The surface this nanobody covers on UPF0250 protein YPO2600/y1174/YP_1113 spans a set of β-strands, the helices beside them and a loop of serine and lysine. It mixes methionine, leucine and aromatic side chains with polar and charged ones.

Target sequence: MKTKLNELLEFPCSFTYKVMGIAEPQLVDQVVEVVQRHAPGEYTPQVKPSSKGNYHSVSITITATHIDQVETLYEELGNLELVKMVL

Starting nanobody: QVQLQESGGGLVQAGGSLRLSCAASERITDNMAIGWYRQAPGKEREFVATITSLGLTNYADSVKGRFTISRDNAKNTVYLQMNSLKPEDTAVYYCAAIIAYDNELYYYWGQGTQVTVSS

Backbone model:
Amino acid sequence: MKTKLNELLEFPCSFTYKVMGIAEPQLVDQVVEVVQRHAPGEYTPQVKPSSKGNYHSVSITITATHIDQVETLYEELGNLELVKMVL
Amino acid sequence: QVQLQESGGGLVQAGGSLRLSCAASERITDNMAIGWYRQAPGKEREFVATITSLGLTNYADSVKGRFTISRDNAKNTVYLQMNSLKPEDTAVYYCAAIIAYDNELYYYWGQGTQVTVSS
């Protein structure tokens, strides 16, 4: 079932993922690796620690070209073991 | 804060279907997701599925293709359609609101609903 995003977005567009993951050194590289597979480019993700230090918030913005790309990236980011939530 | 009420659990034969409902006291916002988690006896609570305010979904590998999460914004309700049920799906299913605040995750849980799948 398609998301309603296909009806709300005009492509190409900027789309930002906020990835909440365990505060491990490899988190950012794993996020970038997933993004590169589906949206090759140069990325400078913004990384912020949680107030309690258990999580890092990794924000990464792509230029999305079609809805399947947005949905696939969301799924693959959420499937990373270090990732607890993508918002 | 946010309150969640699950319903729709029960006893079903393997191969059958159930639909769970989670009524939320608040609208889903862009800093939260609503999800389903489950806990079988003697096991840790595990992730099943989530849906965001934009309608993006994620599923555990064990349920992909069989379970579908959806939402009705007018009713502040999230559904889990469970098809092709297996005995290993037997568990208490919890609805959760997962709220990102100050770059931290906060989990708010419902009371749970039992799903029992007989062979």
């Amino acid at each position: 079932m398609k998301t309603k995003l296909n009806e709300l977005l005009e492509f190409p567009c900027s789309f930002t993922y906020k990835v909440m993951g365990i505060a491990e050194p490899q988190l950012v590289d794993q996020v970038v690796e997933v993004v590169q597979r589906h949206a090759p480019g140069e990325y400078t993700p913004q990384v912020k620690p949680s107030s309690k230090g258990n999580y890092h918030s990794v924000s990464i913005t792509i230029t999305a070209t079609h809805i399947d790309q947005v949905e696939t990236l969301y799924e693959e980011l959420g499937n990373l073991e270090l990732v607890k939530m993508v918002l | 804060q946010v309150q969640l009420q699950e319903s729709g659990g029960g006893l079903v034969q393997a191969g059958g279907s159930l639909r769970l409902s989670c009524a939320a006291s608040e609208r889903i916002t862009d800093n939260m997701a609503i999800g389903w988690y489950r806990q079988a006896p003697g096991k840790e609570r595990e992730f099943v599925a989530t849906i965001t305010s934009l309608g993006l979904t994620n599923y555990a590998d064990s349920v992909k293709g069989r379970f579908t999460i959806s939402r009705d914004n007018a009713k502040n309700t999230v559904y889990l359609q469970m098809n092709s049920l297996k005995p290993e799906d037997t568990a208490v299913y919890y609805c959760a609101a997962i709220i990102a605040y100050d770059n931290e995750l906060y989990y708010y849980w419902g009371q749970g609903t039992q799903v029992t799948v007989s062979s």

Residues are numbered sequentially along each chain, without an antibody numbering scheme. All structures and changes in binding here are computed predictions, and none has been checked by experiment. Each round makes one or more swaps in the parent, meaning the best design so far.

Problem 1. N103D turns an amide in the binder's CDR3 into a carboxylate. How does the design fare?

Solution. It scores about level with the parent, which stays. Asn103 lies against target Ser50 and Ser57. Aspartate instead forms a salt bridge with target Lys18, hydrogen-bonds to Ser57 and touches Lys48. The cost of stripping water from a charge may cancel what these bonds offer.

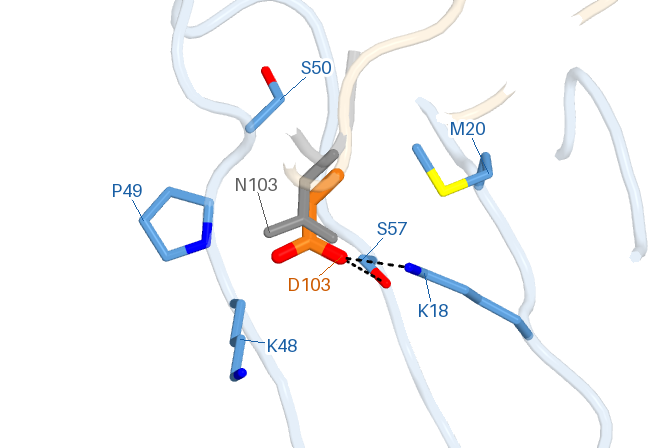
N103D, with the old side chain in gray, the new one in orange and target residues including Lys18, Lys48, Ser50 and Ser57 in blue. Throughout, dashed lines are the polar contacts of just the one model drawn; the description keeps to bonds found in a majority of the models.

Problem 2. What happens when N103I puts a branched hydrocarbon at the same position?

Solution. Predicted binding is weaker, so Asn103 remains. Isoleucine keeps target Ser50 and Ser57 and adds Met20, Lys48 and Pro49. Nearby, binder Leu105 gains target Lys84, while binder Glu104 loses target Tyr55. More contact is not necessarily better: this partly polar patch seems to suit asparagine or aspartate more than a side chain that cannot hydrogen-bond.

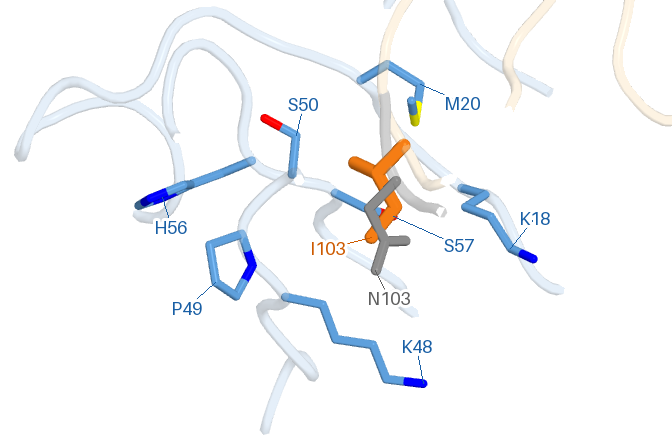
N103I among target Met20, Lys48, Pro49, Ser50 and Ser57.

Problem 3. D30E lengthens an acidic side chain in CDR1 by one carbon. Does it matter?

Solution. Predicted binding is essentially unchanged, and the swap is set aside. Asp30 only grazes target Leu87, and glutamate finds no lasting partner, so the position appears peripheral. A new contact between binder Thr50 and target Met85 brings no evident benefit.

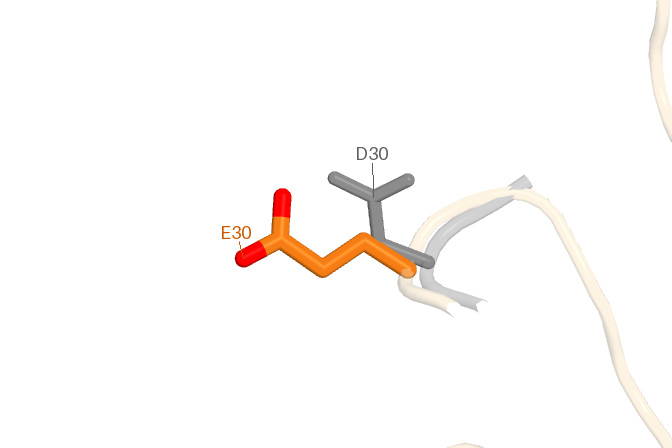
D30E, with no target residue near enough to draw.

Problem 4. T52D replaces a small, neutral CDR2 residue with an acid. What follows?

Solution. The swap is predicted to impair binding and is dropped. Thr52 rests on target Tyr74, whereas aspartate merely brushes Tyr74 and Val86. Losing threonine's methyl group and placing a charge beside these largely nonpolar residues probably both cost something.

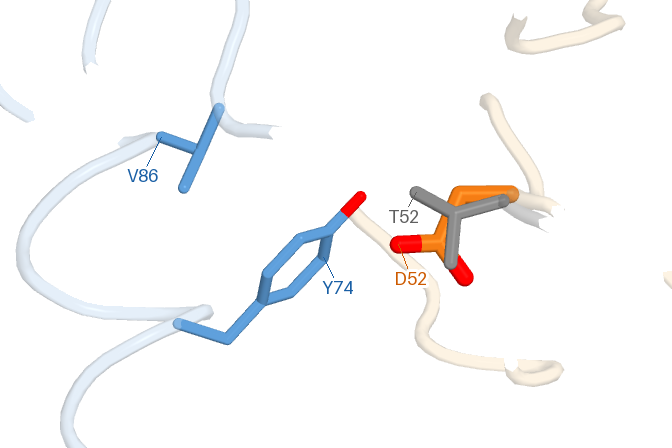
T52D beside target Tyr74 and Val86.

Problem 5. What is the effect of L105S, which makes a CDR3 side chain small and polar?

Solution. The design scores far below the parent, so Leu105 is kept. Leucine sits against Met20, Tyr55 and Met85 on the target's strands. With serine, the binder cannot be placed reliably, leaving no new contacts to interpret. This suggests that the leucine is a hydrophobic anchor.

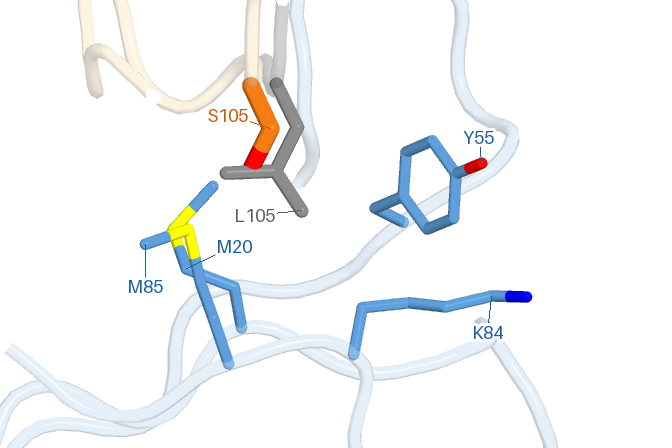
L105S with target Met20, Tyr55, Lys84 and Met85.

Problem 6. Y59Q trades an aromatic ring in CDR2 for an amide. How does it compare?

Solution. The two designs score about alike, and the parent stands. Tyr59 has no persistent contact with the target, and glutamine only just reaches target Asn79. Binder Glu104 loses target Tyr55 again, this time without apparent cost.

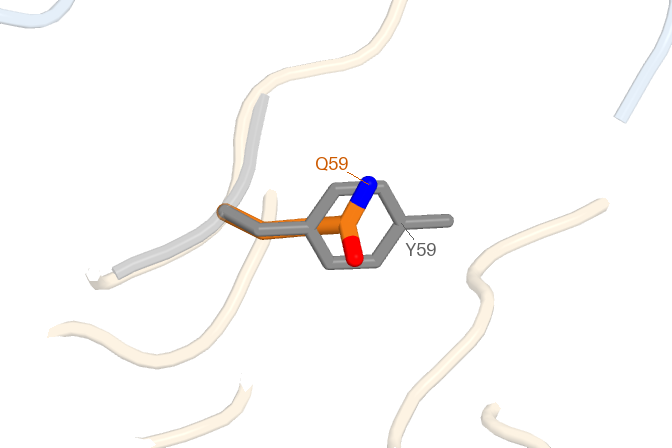
Y59Q, with no target residue within drawing range.

Problem 7. M32D exchanges a nonpolar CDR1 residue for a charged one. What is the result?

Solution. Predicted binding holds steady, and Met32 stays. Aspartate fits more closely against target Leu87, which methionine hardly meets. A carboxylate has little to offer a leucine side chain, which may be why the closer fit earns nothing.

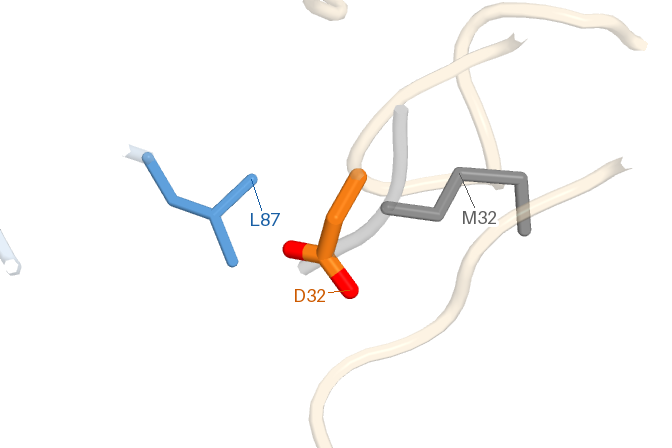
M32D next to target Leu87.

Problem 8. T52I replaces the hydroxyl of a CDR2 threonine with an ethyl group. How does the design respond?

Solution. Predicted binding is stronger, and this becomes the parent. Isoleucine keeps the contact with target Tyr74 and extends to Leu87. Binder Asn58 also settles against target Tyr74 and binder Leu105 against target Lys84, though binder Glu104 leaves target Tyr55. With isoleucine above threonine and aspartate below it, this site appears to reward nonpolar surface.

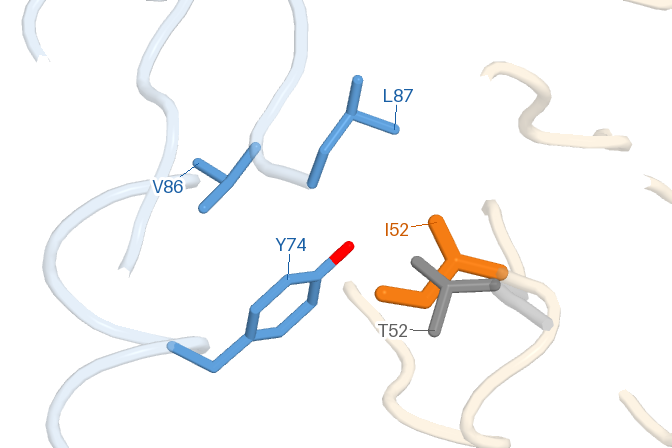
T52I with target Tyr74, Val86 and Leu87.

Problem 9. D30E in CDR1 is combined with I52T and N58K in CDR2. What do they do together?

Solution. They are predicted to impair binding greatly, and none is carried forward. Glu30 loses aspartate's faint touch on target Leu87, and Thr52 gives up Leu87 while keeping target Tyr74. Lys58 abandons that tyrosine for target Gly78 and Asn79, hydrogen-bonding to the latter. Binder Ala33 also loses target Met85. Undoing round 8 probably contributes, and D30E was neutral earlier, but the lysine's share is not isolated.

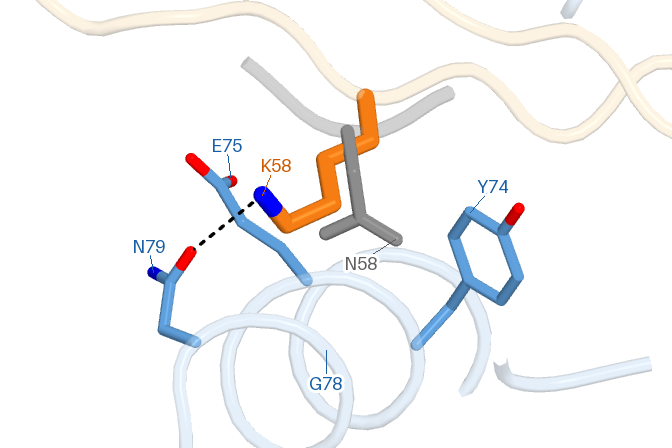
N58K near target Tyr74, Glu75, Gly78 and Asn79.

Problem 10. E104D shortens an acid in CDR3. What does one carbon fewer do?

Solution. It scores on a par with the parent, which keeps Glu104. Glutamate hydrogen-bonds to Ser50 and the Lys52 backbone in the target's loop, and lies against both residues. Aspartate holds Ser50 and bonds to Ser51, including its backbone, but lets go of Lys52. It looks like an even trade.

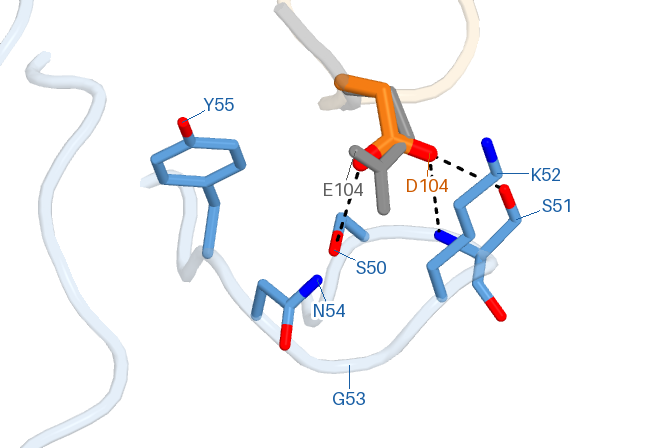
E104D at the target stretch from Ser50 to Tyr55.

Problem 11. What if E104T removes the charge there?

Solution. Predicted binding is about the same, and the parent is retained. Threonine loses glutamate's hydrogen bonds and only skims target Met20, Ser50 and Ser51. Those bonds seem to add little in this parent, perhaps because water competes for the same groups.

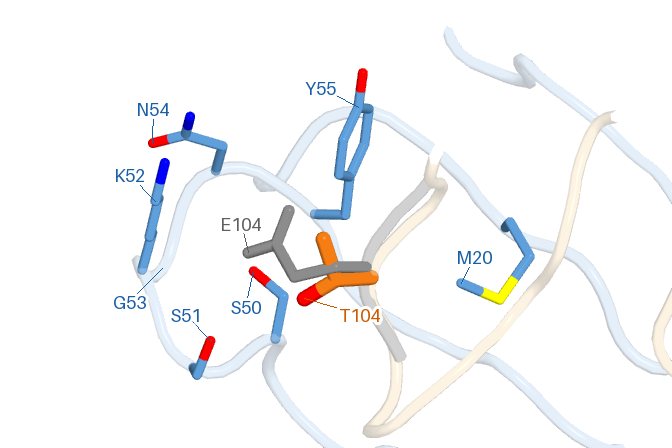
E104T with target Met20, Ser50, Ser51 and Lys52.

Problem 12. L54W puts a large aromatic side chain in CDR2. Where does it score?

Solution. It scores below the parent and is discarded. Leu54 touches both Leu5 and Phe15 of the target, while tryptophan keeps only Leu5. Both binder side chains are hydrophobic, so shape is the likely issue: the broad, rigid ring may not fit where leucine does.

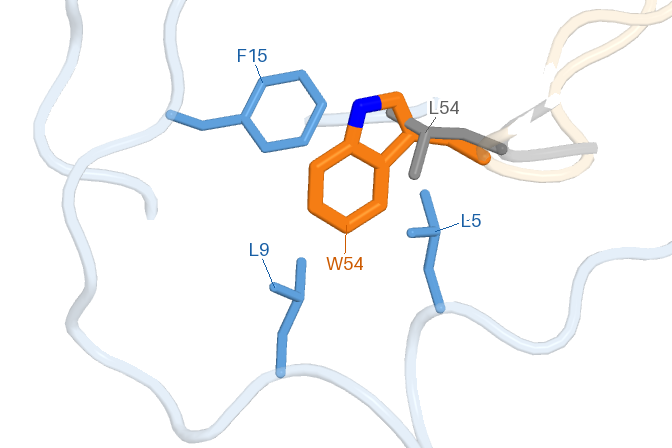
L54W beside target Leu5, Leu9 and Phe15.

Problem 13. S53L and N58R in CDR2 arrive with A100T in CDR3. What is their joint effect?

Solution. The set is predicted to improve binding, and all three swaps enter the parent. Binder position 53 has no stable target contact before or after, and position 100 stays at the fringe of target Met20 and Leu87. Arg58 keeps asparagine's contact with target Tyr74, adds Glu75 and Gly78, and hydrogen-bonds to Asn79 and the Gly78 backbone. Elsewhere, binder Leu56 gains target Val70, and the backbones of binder Asp102 and target Ser51 form a hydrogen bond.

Arginine's length and multiple hydrogen-bond donors plausibly suit this helix, and it retains the tyrosine contact that lysine lost in round 9. Still, no variant separates its effect from those of its companions.

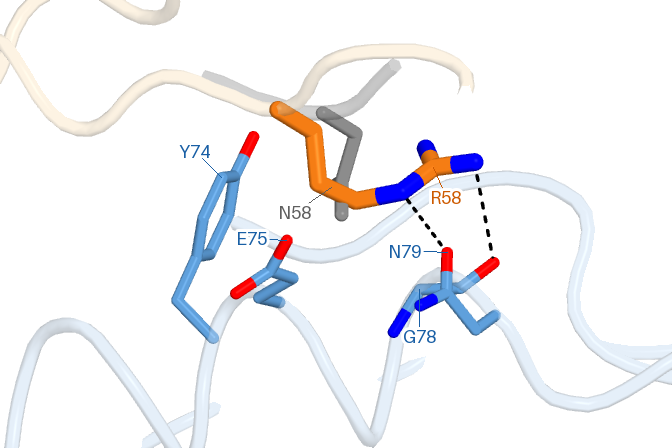
N58R along target Tyr74, Glu75, Gly78 and Asn79.

Problem 14. N31M replaces a CDR1 amide with a longer, nonpolar side chain. What is the outcome?

Solution. Predicted binding is much weaker, so Asn31 stays. Asparagine lightly touches target Leu87, and methionine has no consistent partner. Binder Met32 and Thr100 gain target Leu87, binder Asp102 gains packing against target Ser51, and binder Leu105 loses target Lys84. These changes do not explain so large a drop.

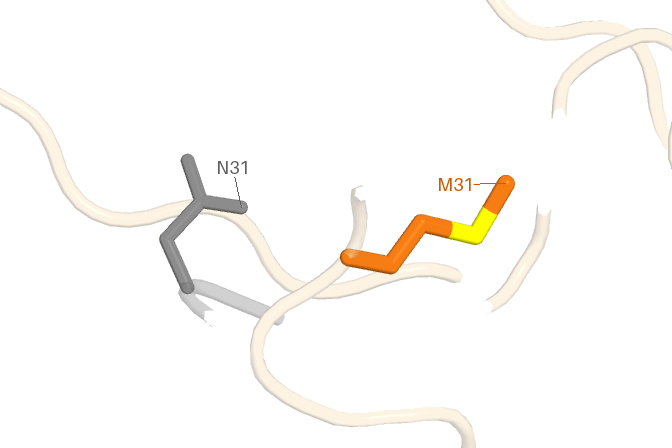
N31M, with the old binder overlaid on the new pose and no target residue close enough to show.

Problem 15. E104D is now made in the parent that carries Leu53, Arg58 and Thr100. How does it fare here?

Solution. It scores above the parent and replaces it. Glutamate hydrogen-bonds to target Ser50 and the backbones of Ser51 and Lys52. Aspartate bonds to the two serines and, unlike in round 10, stays against Lys52. The shorter acid may fit the loop better in this setting, which shows how a swap's predicted effect can depend on the rest of the binder.

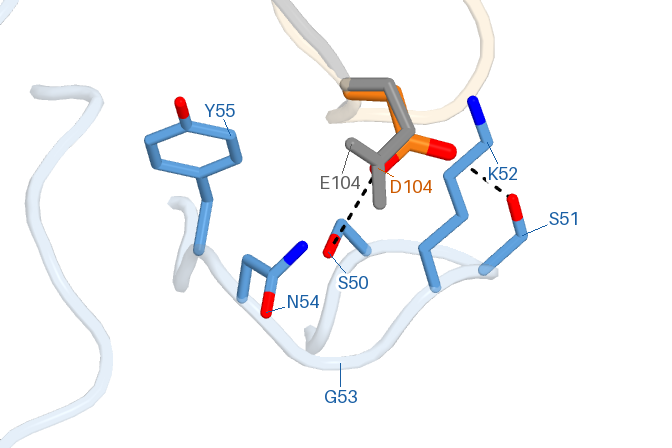
E104D with target Ser50, Ser51, Lys52 and Tyr55.

Problem 16. D102Q, N103A and D104L remove two charges from CDR3 and make it less polar. What happens?

Solution. The design scores far below the parent, and all three swaps are rejected. Gln102, like aspartate, only skirts the target's loop. Ala103 loses asparagine's hydrogen bond to target Lys18 and its contacts with Met20 and Ser57. Leu104 loses the bonds to target Ser50 and Ser51 and the contact with Lys52. Both are left leaning on target Ser50 alone, and binder Ala33 loses target Met85. Removing so many polar interactions is a likely cause, though no single swap can be blamed.

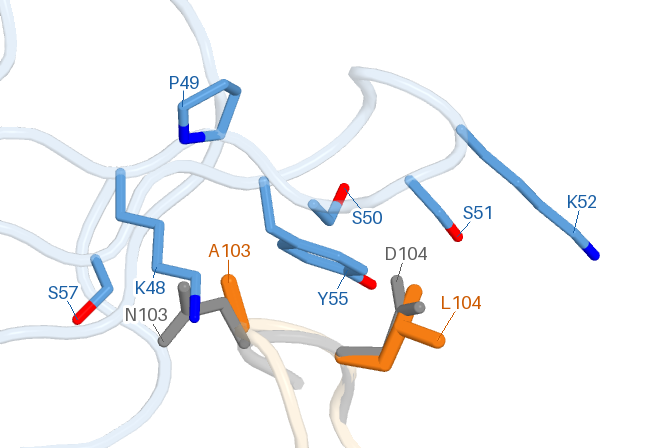
N103A and D104L near target Lys48, Ser50, Ser51, Lys52 and Ser57.

The best design overall comes from round 15. It carries T52I, S53L, N58R, A100T and E104D, its interface is modelled with confidence, and its predicted binding is far stronger than that of the starting nanobody.

Final nanobody: QVQLQESGGGLVQAGGSLRLSCAASERITDNMAIGWYRQAPGKEREFVATIILLGLTRYADSVKGRFTISRDNAKNTVYLQMNSLKPEDTAVYYCAAIITYDNDLYYYWGQGTQVTVSS

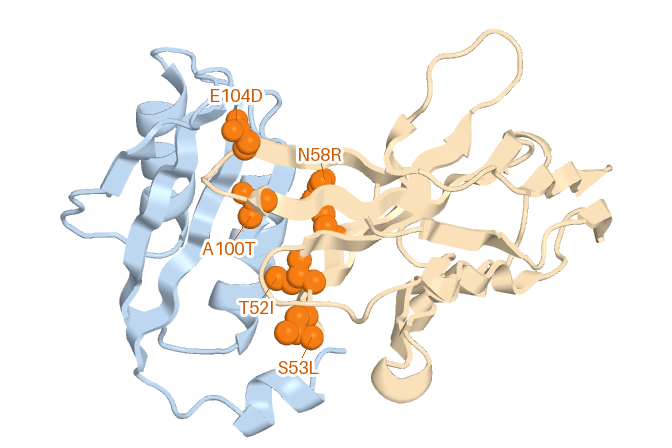
The final complex, with the target in pale blue, the binder in pale orange and side chains that differ from the start as orange spheres.

The predictions favor a binder that covers two hydrophobic patches and meets their edges with polar groups. On the target's strands, binder Leu105 lies against Met20, Tyr55 and Lys84, while binder Ala33, Ile98 and Thr100 gather around target Met85. In CDR2, medium-sized aliphatic side chains are favored: Ile52 on target Tyr74 and Leu87, and Leu54 on target Leu5 and Phe15. Binder Leu56 extends this patch and binder Lys64 forms a salt bridge with target Glu75, although neither is varied.

At the edges, the predictions favor asparagine or aspartate at binder position 103, near target Lys18 and Ser57. In the final setting they also prefer aspartate at 104, facing the target's serine loop. Binder Arg58 along the target helix is favored as part of a set with Leu53 and Thr100.

They argue against serine at binder position 105, aspartate at 52, tryptophan at 54, isoleucine at 103 and methionine at 31, and against stripping the polar contacts from 103 and 104 together. An added contact or salt bridge is not enough in these models, where the side chain also seems to need the shape and polarity of the patch it meets.